# Shaping an antibody interface on HPr

The target is HPr from Anaerolineaceae, a small phosphocarrier protein of the bacterial sugar phosphotransferase system. The site spans two helices, their neighboring loops and an edge of the β-sheet.

Target sequence: MKELNIYLNNQSGLHARPAKNFVNFVKEYSSDIAVLHGGKKANGKSLISILTLGVESGSTIKIEITGEDEEAAFSSLKESIEKGLLGE

The binder is an antibody Fv, and it starts as: VH: EVQLVESGGGLVQPGGSLRLSCAASGFTLNNYIMHWVRQAPGKGLEWVASIIPIKSITSYADSVKGRFTISADTSKNTAYLQMNSLRAEDTAVYYCAREGDSNPDFGPPDGEGGFDYWGQGTLVTVSS VL: DIQMTQSPSSLSASVGDRVTITCRASQSIGNDLAWYQQKPGKAPKLLIYSADKLQSGVPSRFSGSRSGTDFTLTISSLQPEDFATYYCQQYDFDSSTFGQGTKVEIK

The prefixes H: and L: mark its heavy and light chains, each numbered sequentially, and unprefixed residues belong to HPr. All structures and binding effects here are computed, not measured. Each step changes the current lead, initially the starting design, and is compared with it.

## The heavy-chain loops

Step 1 is H:Asn31Leu/H:Asp110Met/H:Glu112Tyr. H:Asn31 grazes Ile48, H:Asp110 hydrogen-bonds to Asn43 and Ser46, and H:Glu112 forms a salt bridge with Lys27. In the model, these changes appear to impair binding. No reliable pose emerges, so the new contacts are unknown. Lost charge pairing or added bulk could be responsible.

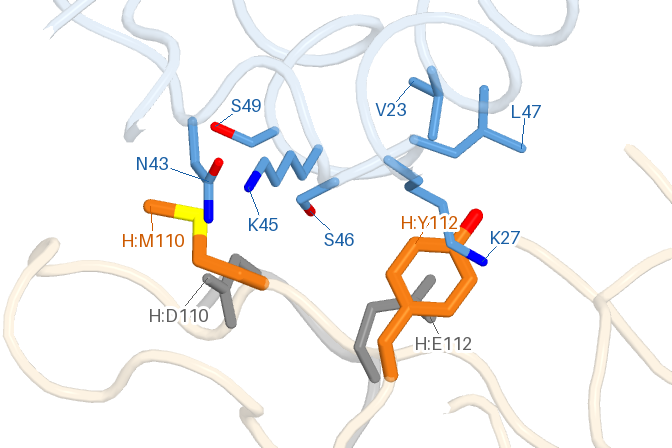
H:Asp110Met/H:Glu112Tyr near Lys27, Asn43 and Ser46, with old side chains gray, new ones orange and target residues blue. Each close-up shows one of several predicted models, with close polar atoms joined by dashes; the description keeps to bonds found in a majority of the models.

Step 2, H:Ile52Val/H:Phe106Ile, shrinks side chains that rest against Ile48 and Leu51 (H:Ile52) and Asn43 (H:Phe106). For binding, the pair is predicted to be detrimental. The placement is uncertain, but smaller side chains may leave these surfaces poorly covered.

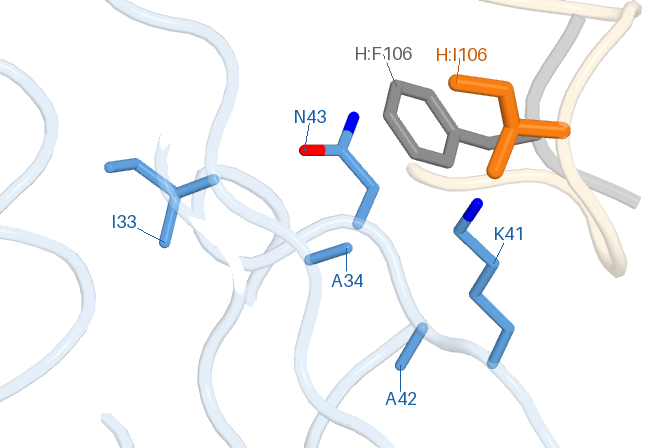
H:Phe106Ile, overlaid on the lead's pose, near Ala34, Lys41 and Asn43.

Step 3 is H:Tyr32Phe/H:Ile57Ala/H:Pro109Gln. H:Tyr32 and H:Pro109 brush Ile48, while H:Ile57 brushes Ala16 and Leu51. The computed effect is a decrease in binding, with no dependable pose. Such light contacts explain little, though removing a proline could loosen the third heavy-chain loop, CDR-H3.

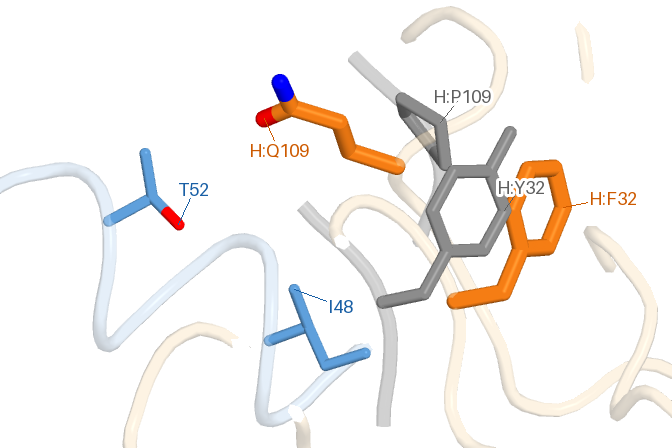
H:Tyr32Phe/H:Pro109Gln beside Ile48 and Thr52.

Step 4, H:Asp110Glu/L:Asp94Ser, lengthens the residue bonded to Asn43 and Ser46 and neutralizes one that skims Lys20. As modeled, it appears to weaken binding, and the complex is poorly defined. Glutamate keeps aspartate's charge but may need more room, while serine gives up attraction to a basic patch.

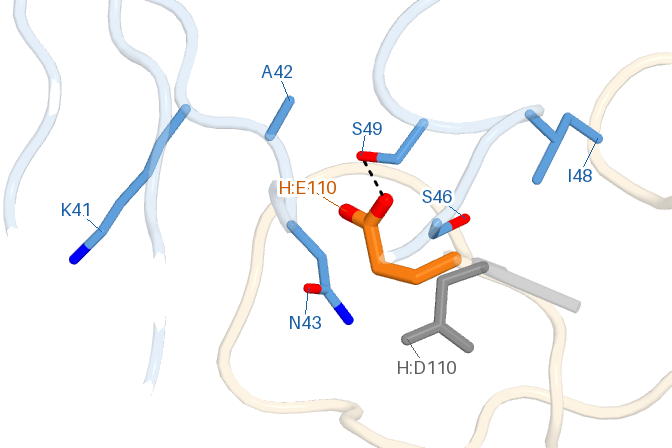
H:Asp110Glu near Asn43, Ser46 and Ser49.

## The light chain, Leu47 and Lys27

Step 5 is H:Asn31Gly/L:Phe93Val. H:Asn31 only grazes Ile48, whereas L:Phe93 lies against Leu47. The combination is expected to be detrimental to binding. There is no trustworthy pose to inspect, but valine may be too short to replace the ring.

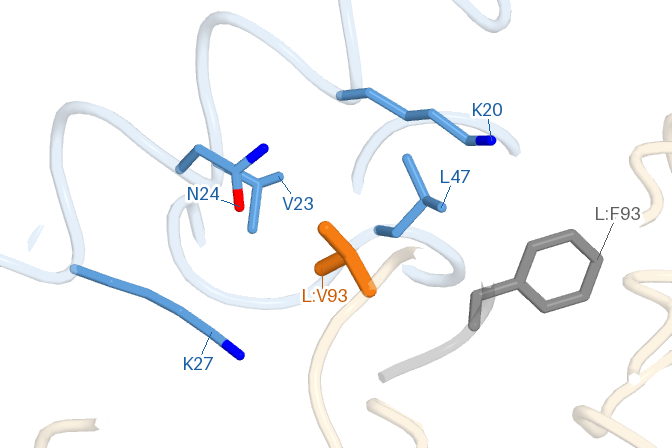
L:Phe93Val near Lys20, Val23 and Leu47.

Step 6, L:Phe93Leu/L:Asp94Leu, replaces the same ring on Leu47 and the aspartate at the edge of Lys20. Predicted binding decreases, without a settled pose. Leucine is hydrophobic but lacks a flat aromatic face, and losing the neighboring negative charge may also matter.

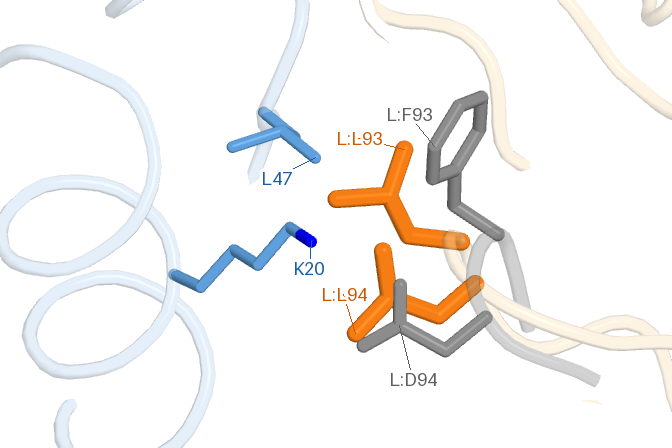
L:Phe93Leu/L:Asp94Leu, overlaid on the lead's pose, beside Lys20 and Leu47.

Step 7 is H:Ile54Arg/H:Phe106Ser/L:Phe93Arg, at residues that contact Thr52, Asn43 and Leu47, respectively. The modeled variant appears to bind less well and cannot be placed with confidence. Making all these nonpolar side chains polar or charged probably sacrifices packing, and an arginine near Lys20 could be repelled.

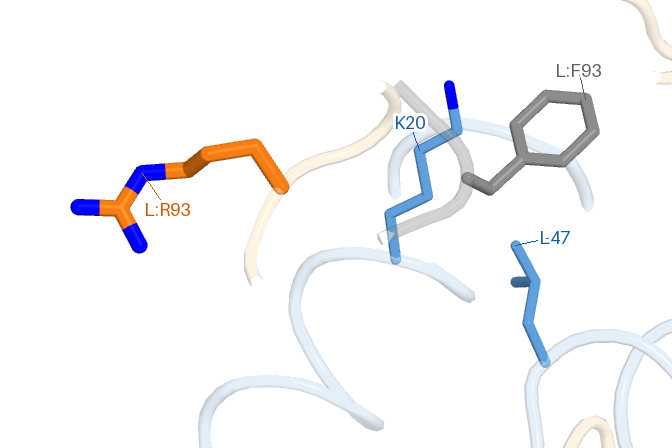
L:Phe93Arg, overlaid on the lead's pose, beside Lys20 and Leu47.

Step 8 is H:Gly111Thr/L:Asp32Trp. The glycine sits lightly against Ser46 and Ile48, and the aspartate pairs with Lys27. For binding, this is predicted to be harmful, and the pose is unresolved. Tryptophan cannot keep the salt bridge, and threonine may crowd the loop.

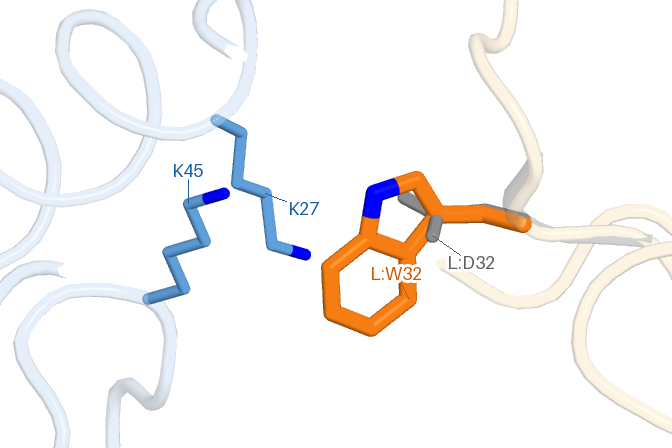
L:Asp32Trp, overlaid on the lead's pose, near Lys27 and Lys45.

## The sheet edge and the basic helix

Step 9 is H:Phe106Trp/H:Asp110Gly. The phenylalanine rests on Asn43, and the aspartate bonds to Asn43 and Ser46. The computed effect is a large increase in binding, making this the current lead.

H:Trp106 spreads across Ala34, Lys41, Ala42 and Asn43, with a backbone hydrogen bond to Asn43. H:Gly110 hardly touches Ser46 and Ile48, but H:Pro108 now makes a backbone hydrogen bond with Ser46 and lies against Ser49. One possible cost is that H:Asp105 approaches the like-charged Asp32. The broader ring probably covers the sheet better, while glycine may let the loop settle where methionine and glutamate would not. Neither change can be credited alone.

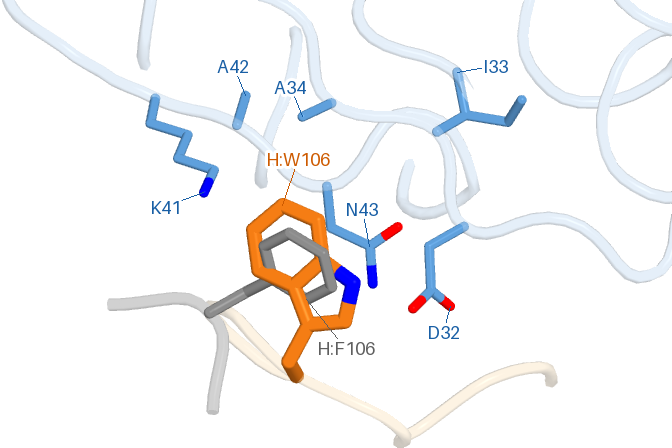
H:Phe106Trp near Ala34, Lys41, Ala42 and Asn43.

Step 10 is H:Pro109Ile/L:Asn31Leu/L:Asp92Tyr. In the current lead, H:Pro109 brushes Ile48, L:Asn31 hydrogen-bonds to Glu28, and L:Asp92 forms salt bridges with Arg17 and Lys20. The model suggests that binding is greatly impaired and offers no reliable pose. Stripping polar partners from this charged helix is a plausible cause, as is losing proline's rigidity.

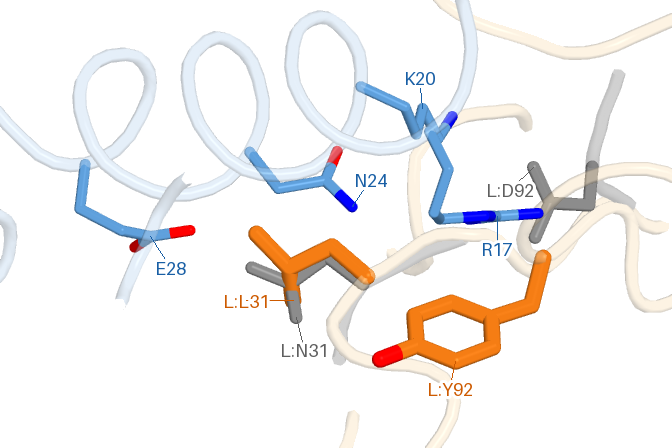
L:Asn31Leu/L:Asp92Tyr, overlaid on the lead's pose, near Arg17, Lys20 and Glu28.

Step 11 is H:Ile54Asn/H:Glu112Gln. H:Ile54 now only skims Ile48 and Thr52, while H:Glu112 pairs with Lys20 and Lys27. For binding, the changes are predicted to be strongly detrimental.

The pose shifts: H:Asn54 hydrogen-bonds to Thr52, and H:Gln112 lies along Lys45 and Ser46, bonding to the Lys45 backbone. H:Ser102 gains a bond to Asn43, but the backbone bonds of H:Trp106 and H:Pro108 disappear. The new hydrogen bonds apparently do not repay these losses and the missing salt bridges.

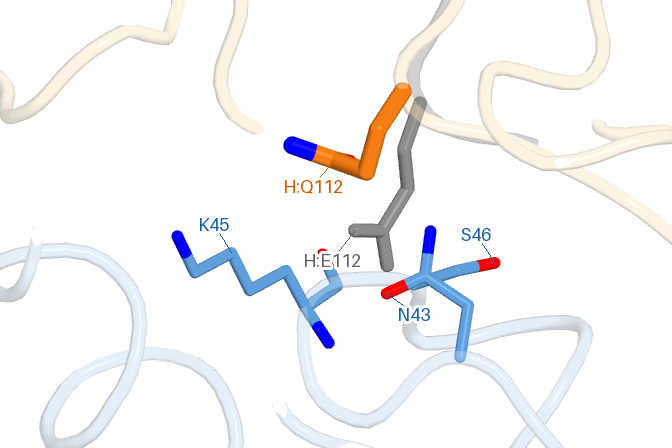
H:Glu112Gln near Asn43, Lys45 and Ser46, with the old binder overlaid on the new pose.

Step 12 is H:Trp106Gln/H:Glu112Gln/L:Phe93Asp. The tryptophan covers the sheet edge, the glutamate pairs with Lys20 and Lys27, and the phenylalanine contacts Ala16, Arg17, Lys20 and Leu47. Computed binding falls sharply, and no convincing pose remains. The loss of both aromatic surfaces and the lysine pairing could each contribute.

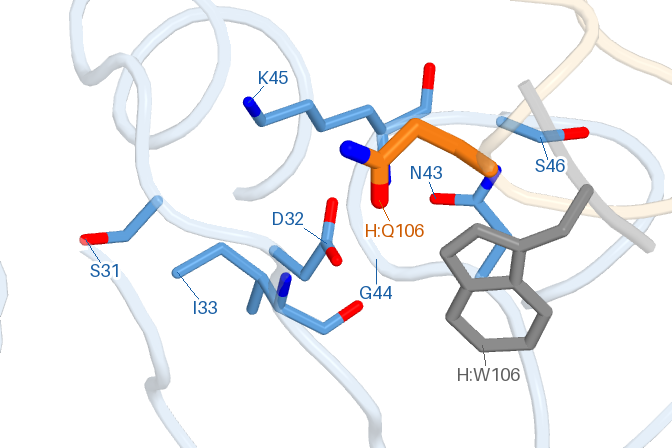
H:Trp106Gln, overlaid on the lead's pose, near Asp32, Ile33 and Asn43.

## CDR-H2 against Leu51 and Thr52

Step 13 is H:Ile54Val/H:Lys55Arg/H:Glu99Gln. H:Ile54 skims Ile48 and Thr52, H:Lys55 rests on Leu51, and H:Glu99 has no steady contact with HPr. As modeled, the changes appear to enhance binding, and this variant becomes the current lead.

H:Val54 settles against Thr52. H:Arg55 stays on Leu51, hydrogen-bonds to its backbone and forms a salt bridge with Glu56, while H:Gln99 still makes no steady contact. Elsewhere, H:Pro104 meets Ser46, H:Trp106 bonds to Asp32, and H:Asp105 is no longer close to that acid, although L:Phe93 leaves Leu47. Arginine's ability to engage several partners is an appealing explanation, but it is not tested alone.

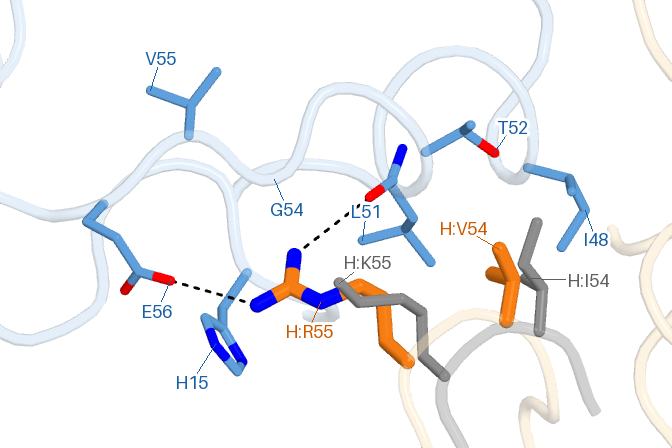
H:Ile54Val/H:Lys55Arg beside Leu51, Thr52 and Glu56.

Step 14 is H:Asn31Asp/H:Val54Ala/H:Ser102Asn. H:Asn31 grazes Ile48, H:Val54 sits against Thr52, and H:Ser102 brushes Lys27 and Lys45. The set is expected to be very damaging to binding, and its pose is uncertain. Alanine may fall short of Thr52, and a new charge beside Ile48 could be costly to bury.

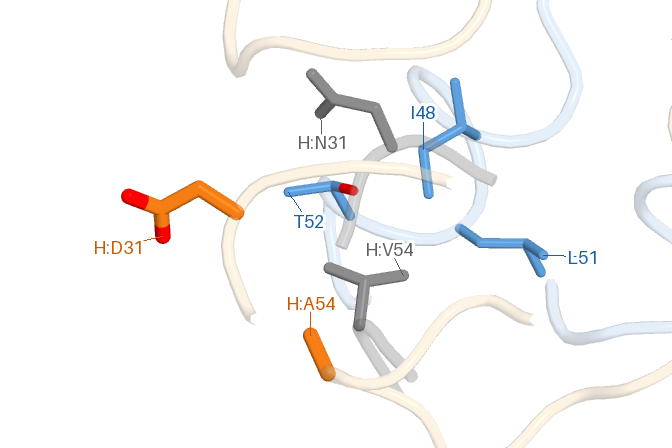
H:Asn31Asp/H:Val54Ala near Ile48, Leu51 and Thr52.

Step 15, H:Ile52Pro/H:Val54Leu, replaces residues resting on Leu51 and Thr52, respectively. The predicted effect is a large decrease in binding, with no secure placement. Proline may distort the loop, and leucine, which branches farther from the backbone than valine, may fit poorly.

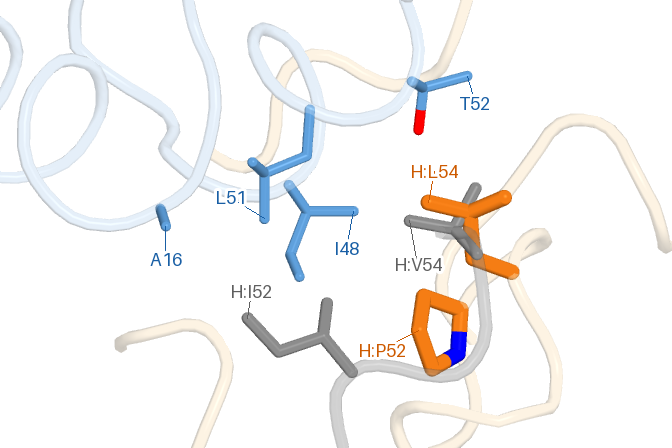
H:Ile52Pro/H:Val54Leu near Ile48, Leu51 and Thr52.

## The resulting interface

The best design comes from step 13 and carries H:Ile54Val/H:Lys55Arg/H:Glu99Gln/H:Phe106Trp/H:Asp110Gly. It is predicted to bind far better than the start, with a confidently modeled interface.

Its sequence is: VH: EVQLVESGGGLVQPGGSLRLSCAASGFTLNNYIMHWVRQAPGKGLEWVASIIPVRSITSYADSVKGRFTISADTSKNTAYLQMNSLRAEDTAVYYCARQGDSNPDWGPPGGEGGFDYWGQGTLVTVSS VL: DIQMTQSPSSLSASVGDRVTITCRASQSIGNDLAWYQQKPGKAPKLLIYSADKLQSGVPSRFSGSRSGTDFTLTISSLQPEDFATYYCQQYDFDSSTFGQGTKVEIK

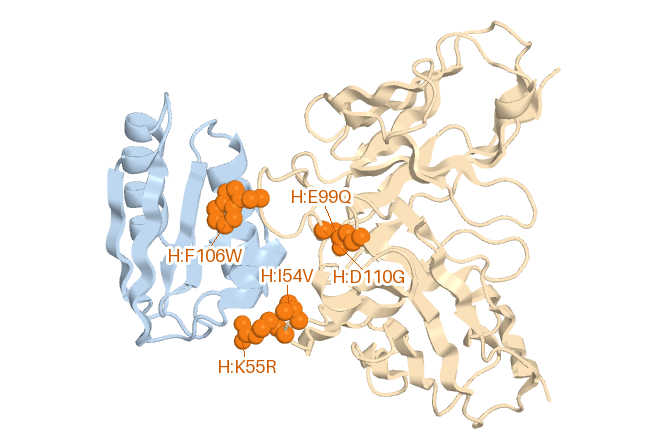
The final complex, with HPr pale blue, the binder pale orange and side chains that differ from the start as orange spheres.

## What HPr wants from a binder

Every step combines changes, so preferences at single positions are inferences. In CDR-H3, the predictions favor a broad aromatic at H:106, ideally a tryptophan that covers the sheet edge and bonds to Asp32. It is accompanied by glycine at H:110 and prolines at H:104 and H:108 against Ser46.

In CDR-H2, they favor branched hydrophobic side chains: isoleucine at H:52 on Leu51, valine at H:54 on Thr52, and isoleucine at H:57 on His15 and Ala16. Arginine at H:55 reaches Glu56. On the light chain, they favor phenylalanine at L:93 against Ala16, Arg17 and Lys20, flanked by aspartates at L:92 and L:94 that pair with Arg17.

The predictions argue against replacing either aromatic with a nonaromatic side chain, adding bulk at H:110, removing H:Pro109, or neutralizing the acids that face Arg17, Lys20 and Lys27.